Antibody Fv design against a Kribbella STAS domain protein

The target is a STAS domain-containing protein from the bacterium Kribbella, and the sequence used here may be just one domain of it.

Target sequence: MVRVAGQVDGVTASAFETELKRVITTKLPKLVVDLRRVTVMEPAGIDVLAEAHNLAVKHGGWVRTSGAAKWLVDLIRSIGPDHYPTLAEALPAYRRAI

The binder is an antibody Fv with a heavy chain (HC) and a light chain (LC). Numbering runs sequentially along each chain and follows no antibody scheme.

Starting design: VH: EVQLVESGGGLVQPGGSLRLSCAASEFTSSLSVFSWVRQAPGKGLEWVSVIYNDGSTYYADSVKGRFTISRDNSKNTLYLQMNSLRAEDTGVYYCARAAYKIFYYWGQGTLVTVSS VL: DIQMTQSPSSLSASVGDRVTITCQASQDIDTSLNWYQQKPGKAPKLLIFDATRLLTGVPSRFSASGSGTDFTFTISSLQPEDIATYYCHQVKGLPLTFGQGTRLEIK

Backbone model:
Amino acid sequence: MVRVAGQVDGVTASAFETELKRVITTKLPKLVVDLRRVTVMEPAGIDVLAEAHNLAVKHGGWVRTSGAAKWLVDLIRSIGPDHYPTLAEALPAYRRAI
Amino acid sequence: EVQLVESGGGLVQPGGSLRLSCAASEFTSSLSVFSWVRQAPGKGLEWVSVIYNDGSTYYADSVKGRFTISRDNSKNTLYLQMNSLRAEDTGVYYCARAAYKIFYYWGQGTLVTVSS
Amino acid sequence: DIQMTQSPSSLSASVGDRVTITCQASQDIDTSLNWYQQKPGKAPKLLIFDATRLLTGVPSRFSASGSGTDFTFTISSLQPEDIATYYCHQVKGLPLTFGQGTRLEIK
Repeated sequence: MVRVAGQVDGVTASAFETELKRVITTKLPKLVVDLRRVTVMEPAGIDVLAEAHNLAVKHGGWVRTSGAAKWLVDLIRSIGPDHYPTLAEALPAYRRAI
Repeated sequence: EVQLVESGGGLVQPGGSLRLSCAASEFTSSLSVFSWVRQAPGKGLEWVSVIYNDGSTYYADSVKGRFTISRDNSKNTLYLQMNSLRAEDTGVYYCARAAYKIFYYWGQGTLVTVSS
Repeated sequence: DIQMTQSPSSLSASVGDRVTITCQASQDIDTSLNWYQQKPGKAPKLLIFDATRLLTGVPSRFSASGSGTDFTFTISSLQPEDIATYYCHQVKGLPLTFGQGTRLEIK
């Protein structure tokens, strides 16, 4: 799991990309990105999420996102990663009652 | 950081062909969306073509049937094959990588001149 | 096809002036519109996306508004470095059309 806070913009996107690629390539390629505290997501950050998902899929895994603000959800879903309202719902062991 | 570098422009006669290339520094994914945009001398930007992550391609009416966009992920390279060139195809050709539907990363452009 | 009509085609203004550029879409494009700045001999640079969202690092004197068919781009206090051509670009549907551009000069 990776938590993101504040702004993902042209300045910070490189660090965001480096961390996601590191986790995917050195750990299990199944990653939840927690976006609950993201206040700004610019095109560079959207691109990083798309590339990270593709890299994970190439290694037999996935990238999922959780907690994104409403304005961001449809953008995320259009680029590949599934989105879940909460971190708990994004984790593989979760099963919603009913 | 993504860097895009176009090449293959030059002088060609009407009816001729050129192949443009766009080399990407970090071209690691088949999910990337790429586009060509052109600009005639002293004129505005004109969208030319897009290739989506699923390999589907689309073209402006002005170039449909004459231009072909393609990509080679093993070489991190985007191509534009331009056939049956006309004087109105003269301009600077930019490649762009779309973040979603937003052309955020651009190359510096390569000049194509179609003249007798 | 979605046509983008951008006005004016050129504009001359003094340092400190408020500059306004408009784009009109031939069809409803919601907020699927971006604004670019292009300096001579350079590639276009994104300033504003999703009609109103200013990229980090772009000066706060730049702003934009609108949705649907009518869009406005504003420089609240023109600076010498703002000399460029400005384009709107719709991304609602293919073909992904640009406005004709507005060439901005300092008088």

The starting design sits on a site made of helices and nearby loops. Target Pro43, Ala44, Trp71 and Leu75 offer nonpolar surface, while Asp9, Glu42, Asp47 and Glu51 are acidic. The Fv meets this surface mainly with CDR-H3 and CDR-L2. All structures and outcomes here come from computation, and no affinity has been measured. Binder residues carry HC or LC, and residues without either tag belong to the target.

Trial 1 applies HC S30R + A98R + I102G to the starting design. HC Ile102 packs against target Pro43, HC Ala98 grazes Asp47, and HC Ser30 has no steady contact. Predicted binding is weaker. The variant has no reliable pose, so its contacts are unknown. Glycine may leave Pro43 uncovered and loosen CDR-H3, or a bulky arginine may not fit at the base of that loop.

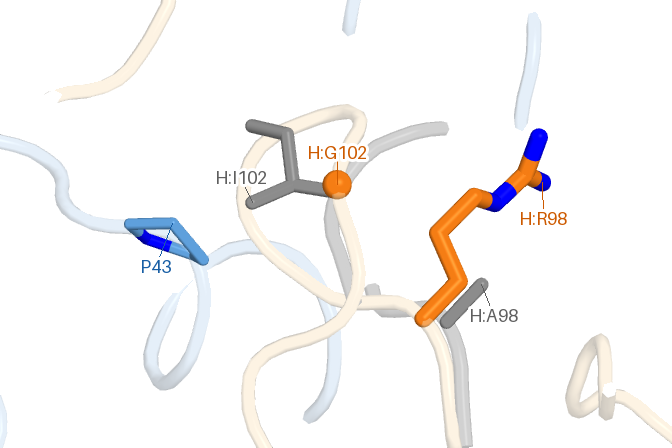
HC A98R and I102G near target Pro43, with the variant laid onto the earlier pose and, as in all close-ups, old side chains gray, new ones orange and target residues blue. These views use one predicted model apiece and draw its polar contacts as dashes; some don't hold up in repeat predictions, and the text doesn't count them.

Trial 2 makes HC S29F + L31F + Y104S with LC R53N. HC Leu31 rests on target Asn54, HC Tyr104 on Pro43 and Ala44, and LC Arg53 on Trp71, while HC Ser29 makes no lasting contact. The result is a poorer predicted binder, and the model cannot place it with confidence. Shortening HC Tyr104 and LC Arg53 plausibly removes packing that the phenylalanines in CDR-H1 do not replace.

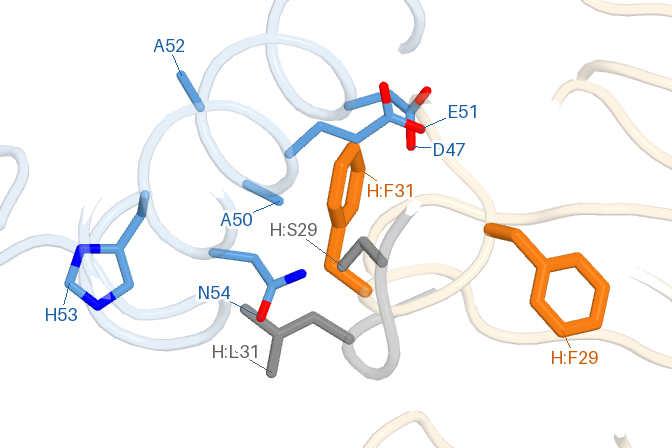
HC L31F and S29F, laid onto the earlier pose, near target Asp47, Glu51, His53 and Asn54.

Trial 3 combines HC S30R + L31V with LC F49L. The framework residue LC Phe49 lies against target Glu42 and Pro43, HC Leu31 touches Asn54, and HC Ser30 is free. Computed binding goes down, and the pose is uncertain. Leucine keeps the hydrophobic character of LC Phe49 but lacks the flat ring that suits a proline, which is one possible cost among these edits.

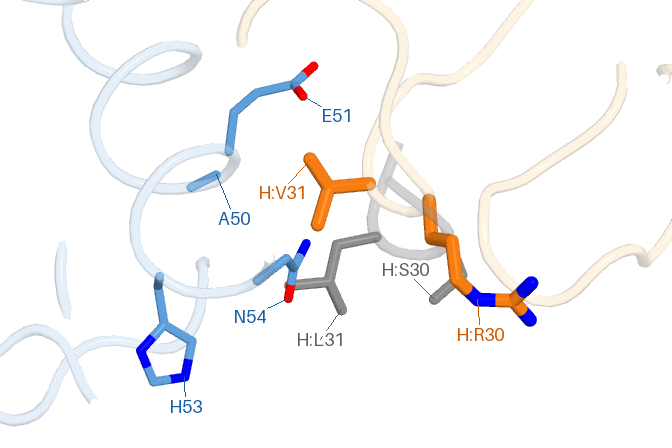
HC L31V and S30R beside target Ala50, Glu51, His53 and Asn54.

Trial 4 changes CDR-L3 with LC V91I + K92Y + L94K + L96W. None of the old residues touches the target steadily. The set is expected to hurt, and it yields no trustworthy pose. Contacts do not explain this, though bulkier residues could disturb the way this loop sits against the heavy chain.

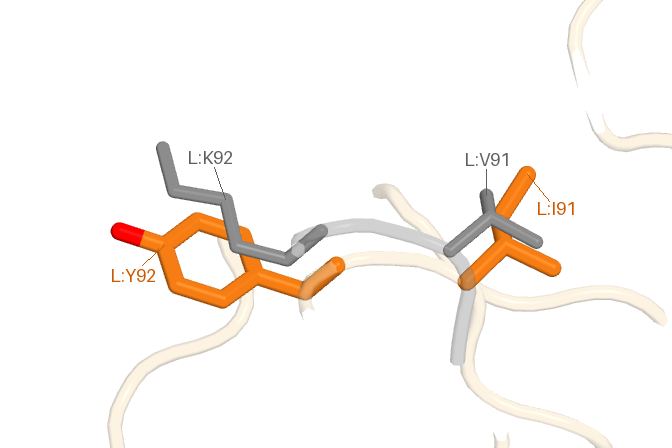
LC V91I and K92Y, with no target residue close enough to draw.

Trial 5 makes HC Y100D with LC R53K + L55S. HC Tyr100 packs on target Leu75 and Ser78, LC Arg53 on Trp71, and LC Leu55 on Glu42. Predicted binding is weaker than for the starting design, with the docking left unresolved. Aspartate would put a short, charged group where a ring covered a leucine, on an already acidic face. The smaller serine may give up packing as well.

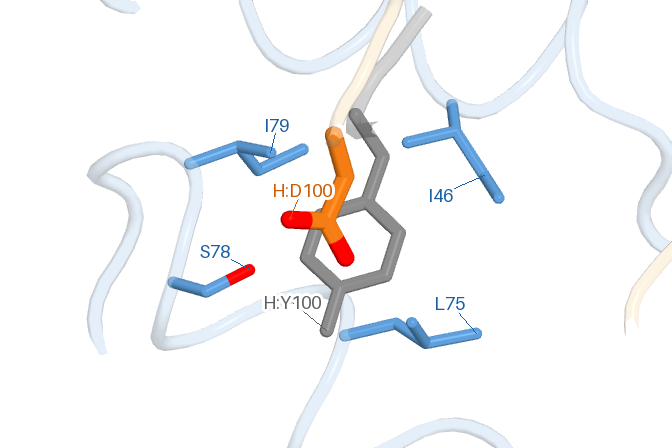
HC Y100D, laid onto the earlier pose, among target Ile46, Leu75, Ser78 and Ile79.

Trial 6 brings in HC S30Y + K101F + Y104F with LC R53Y. HC Tyr104 covers target Pro43 and Ala44, and LC Arg53 leans on Trp71. HC Ser30 and HC Lys101 have no regular partner. This variant is a poorer predicted binder and has no dependable pose. Every new residue is aromatic, so adding rings is evidently not enough. The missing hydroxyl at HC 104 or crowding elsewhere could be responsible.

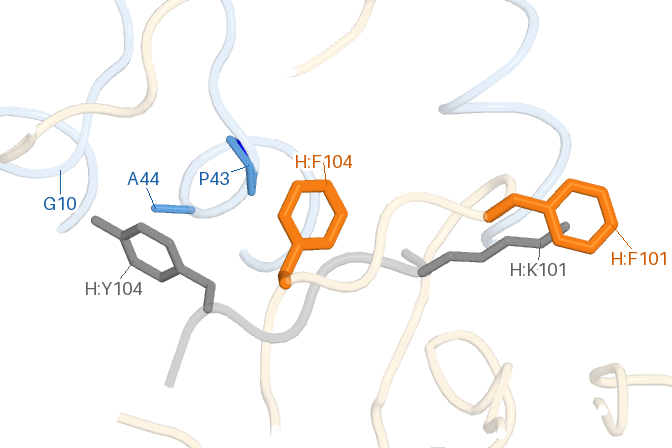
HC Y104F and K101F near target Gly10, Pro43 and Ala44.

Trial 7 joins HC T28I + I102L + Y104R to LC L55D. HC Ile102 and HC Tyr104 share target Pro43, the tyrosine also reaches Ala44, and LC Leu55 touches Glu42. HC Thr28 makes no steady contact. Computed binding goes down, and no clear pose emerges. An aspartate next to Glu42 is likely to be repelled, and arginine may cover the nonpolar Pro43 and Ala44 less well than a ring does.

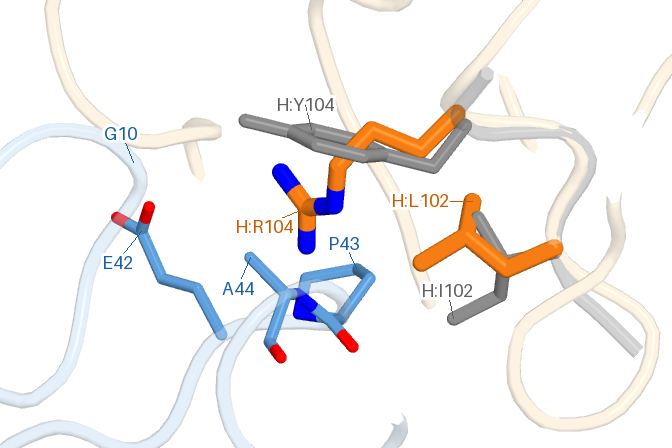
HC Y104R and I102L, laid onto the earlier pose, near target Gly10, Glu42, Pro43 and Ala44.

Trial 8 makes HC S30N + L31I + R97Q + Y104I. HC Arg97 forms salt bridges with target Asp47 and Glu51, HC Leu31 meets Asn54, HC Tyr104 lies on Pro43 and Ala44, and HC Ser30 is unengaged. These edits are expected to hurt, so the starting design is still the best design so far. The variant's pose is too uncertain to read. It gives up a charge and an aromatic ring together, and their effects cannot be separated.

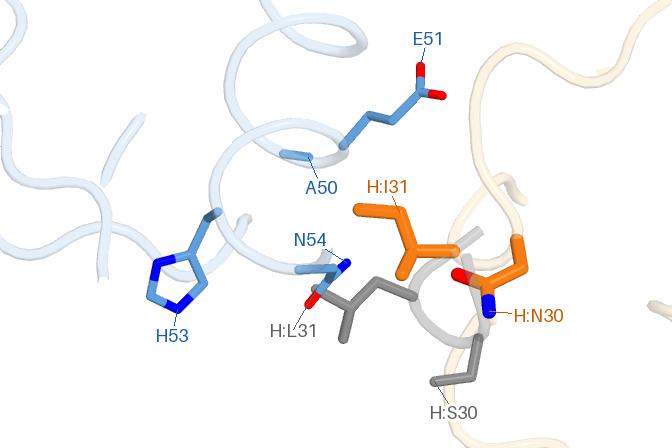
HC L31I and S30N beside target Ala50, Glu51, His53 and Asn54.

Trial 9 pairs HC I102T with LC R53Y + L54S. HC Ile102 packs on target Pro43, LC Arg53 packs on Trp71, and LC Leu54 just brushes Glu42. Predicted binding is much stronger, and this variant becomes the best design so far.

The pose shifts. HC Thr102 stays on Pro43, LC Tyr53 spans Trp71 and Leu75, and LC Ser54 lightly touches Val40. The unedited HC Tyr100 gains packing on Pro43 and Ile46 and a backbone hydrogen bond to Asp47. Meanwhile HC Leu31 leaves Asn54, and HC Arg97 loses its salt bridges to Asp47 and Glu51. A closer fit to the nonpolar patch appears to outweigh those charge pairs. Tyrosine suits the tryptophan and leucine surface, but LC R53Y was also in trial 6, so its value may depend on the accompanying edits.

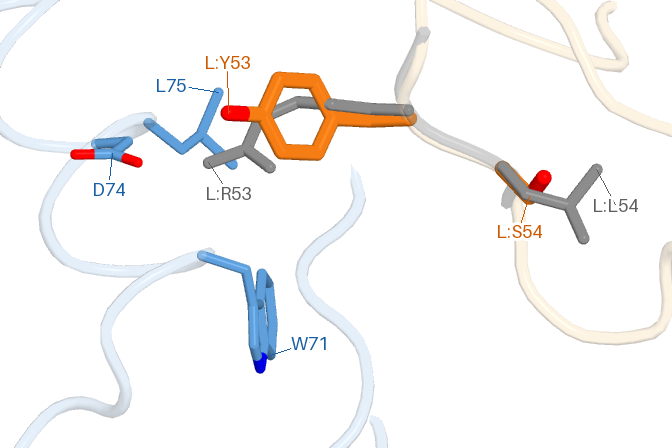
LC R53Y and L54S near target Trp71, Asp74 and Leu75, with the old binder laid onto the new pose.

Trial 10 adds HC S29I and LC S54D + L55P to the trial 9 design. LC Ser54 skims target Val40, LC Leu55 rests against Glu42, and HC Ser29 has no stable contact. Computed binding goes down sharply, and the model no longer settles on a pose. Proline could distort the CDR-L2 backbone, and aspartate brings negative charge toward the region around Glu42.

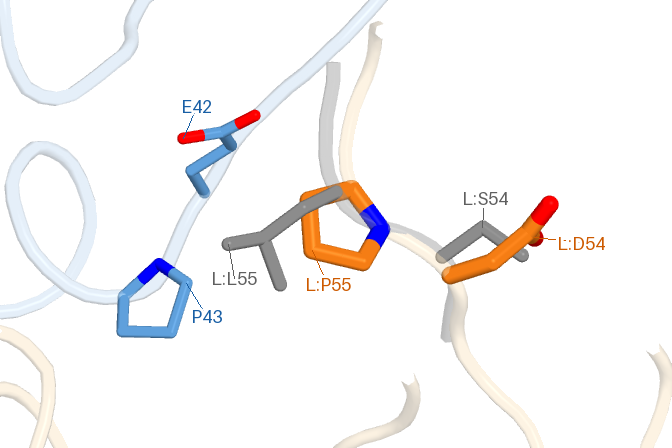
LC L55P and S54D beside target Glu42 and Pro43.

Trial 11, also built on trial 9, makes HC F103L + Y105W with LC K92H + P95L. Only HC Tyr105 reaches the target, touching Gly10 and Ala44 faintly. The variant is a better predicted binder, and all its edits are carried forward. HC Trp105 now packs on Ala44, while the other new residues stay clear of the target. The larger indole probably closes a gap over the small alanine, although indirect effects of the other edits remain possible.

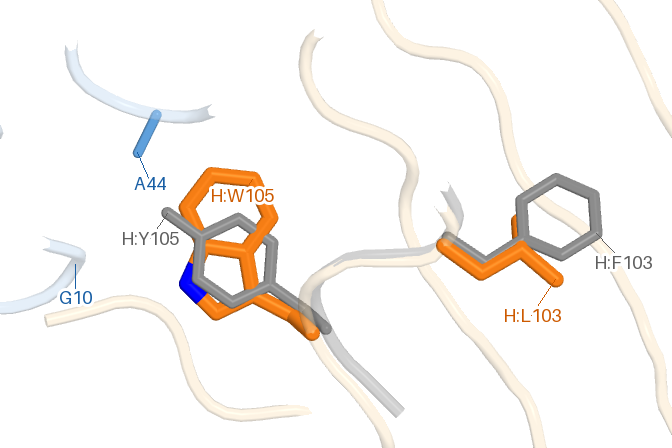
HC Y105W and F103L near target Gly10 and Ala44.

Trial 12 makes HC S29Y + A98P + A99M with LC L55T. HC Ala99 sits on target Pro43, HC Ala98 is marginally in touch with Asp47, LC Leu55 packs on Glu42, and HC Ser29 is free. Predicted binding is weaker than for the trial 11 design, which is kept.

HC Tyr29 reaches Glu17, HC Met99 covers Pro43 and Ala44, HC Pro98 has no steady contact, and LC Thr55 stays on Glu42. LC Leu46 picks up Pro43, and LC Thr56 hydrogen-bonds to Asp9. HC Trp105, however, moves from Ala44 to Gly10. Methionine may displace the tryptophan, or proline may reshape the loop. In any case, the new contacts bring no net benefit.

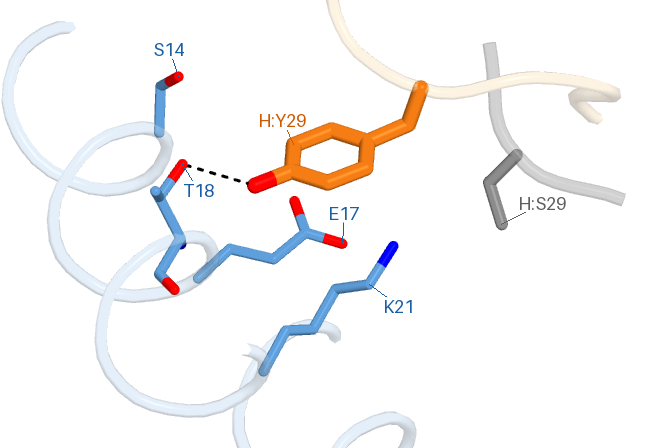
HC S29Y near target Ser14, Glu17, Thr18 and Lys21, with the old binder laid onto the new pose.

Trial 13 makes HC L31T with LC V91I + L94E. In the best design so far, none of these positions holds a steady target contact. Computed binding is essentially unchanged, and the edits are not kept. The new side chains also stay off the target, which fits the neutral outcome.

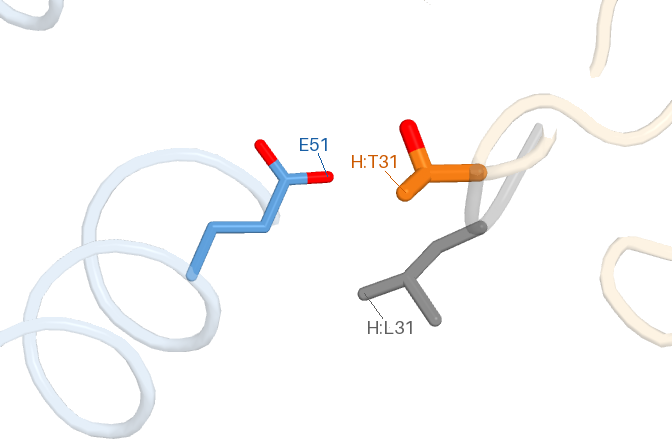
HC L31T near target Glu51.

Trial 14 makes HC L31T with LC D50E + V91I + L96T, again on the trial 11 design. LC Asp50 only grazes target Leu75, and the other old residues have no lasting contact. The combination is expected to help and becomes the best design so far.

LC Glu50 packs on Leu75, probably because its extra methylene gives it the reach. HC Thr31 hydrogen-bonds to Glu51, while LC Ile91 and LC Thr96 remain away from the target. HC L31T and LC V91I were also in the neutral trial 13, where the threonine made no such bond. That points toward LC D50E or LC L96T, or the absence of LC L94E, without isolating any of them.

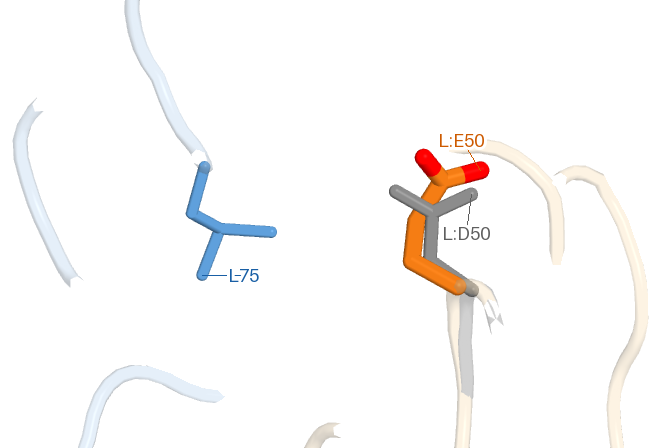
LC D50E beside target Leu75.

Trial 15 applies HC E26P + T31S + Y104S and LC E50R to that design. HC Tyr104 packs on target Gly10, Glu42, Pro43 and Ala44, and it hydrogen-bonds to Glu42 and the Gly10 backbone. HC Thr31 bonds to Glu51, LC Glu50 lies on Leu75, and HC Glu26 brushes Ser14. The variant is a far poorer predicted binder.

HC Ser104 keeps only a slight touch on Pro43, and HC Ser31 and HC Pro26 have no steady contact. LC Arg50 still packs on Leu75 and adds hydrogen bonds to the backbone of Asp74 and Leu75, but these do not rescue the variant. Losing the tyrosine, which provides both broad packing and polar anchoring, is the likeliest main cause.

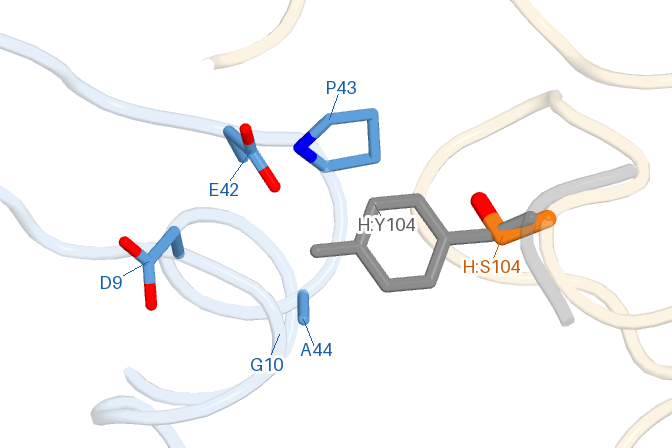
HC Y104S among target Asp9, Gly10, Glu42, Pro43 and Ala44.

The best design overall comes from trial 14. It carries HC L31T + I102T + F103L + Y105W and LC D50E + R53Y + L54S + V91I + K92H + P95L + L96T. Its predicted binding is much stronger than that of the starting design, though confidence in the modelled interface is only moderate.

Final design: VH: EVQLVESGGGLVQPGGSLRLSCAASEFTSSTSVFSWVRQAPGKGLEWVSVIYNDGSTYYADSVKGRFTISRDNSKNTLYLQMNSLRAEDTGVYYCARAAYKTLYWWGQGTLVTVSS VL: DIQMTQSPSSLSASVGDRVTITCQASQDIDTSLNWYQQKPGKAPKLLIFEATYSLTGVPSRFSASGSGTDFTFTISSLQPEDIATYYCHQIHGLLTTFGQGTRLEIK

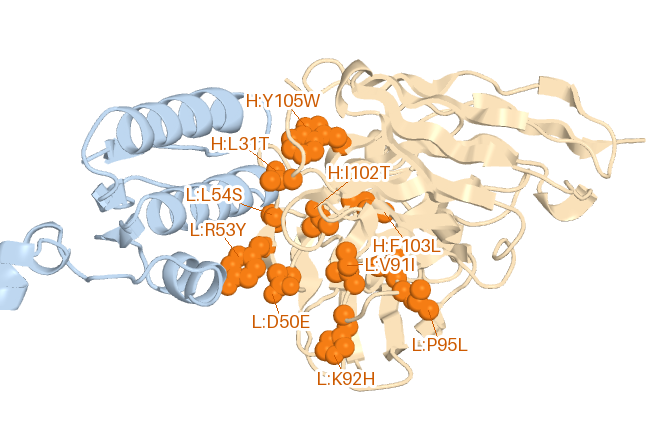
The whole final complex, with the target pale blue, the binder pale orange and side chains that differ from the start as orange spheres.

The predictions favor a binder that encloses target Pro43 and covers the nonpolar surface around it. HC Ala99, HC Tyr100, HC Thr102, HC Tyr104 and LC Phe49 all meet that proline, with compact side chains at HC 99 and HC 102 and rings at the others. HC Tyr100 extends to Ile46 and Ile79, and LC Phe49 to Glu42, Ile46 and Leu75. Tyrosine looks especially well suited to HC 104, since every variant replacing it is a poorer predicted binder, though always in the company of other edits. At the margins, the favored designs have tryptophan at HC 105 over Ala44, tyrosine at LC 53 over Trp71 and Leu75, and a side chain at LC 50 long enough to reach Leu75.

In the final model, the target's acidic residues are met by neutral groups. HC Tyr104 and LC Thr56 hydrogen-bond to Glu42 while LC Leu55 packs against it, HC Thr31 bonds to Glu51, and HC Tyr100 makes a backbone hydrogen bond to Asp47. The starting salt bridges appear dispensable in this pose. The predictions argue against removing the rings around Pro43, placing aspartate near Glu42 or at HC 100, replacing LC Leu55 with a small polar residue or proline, and combining proline at HC 98 with a larger residue at HC 99. Because every trial changes several residues, these preferences are inferences that single edits would need to test.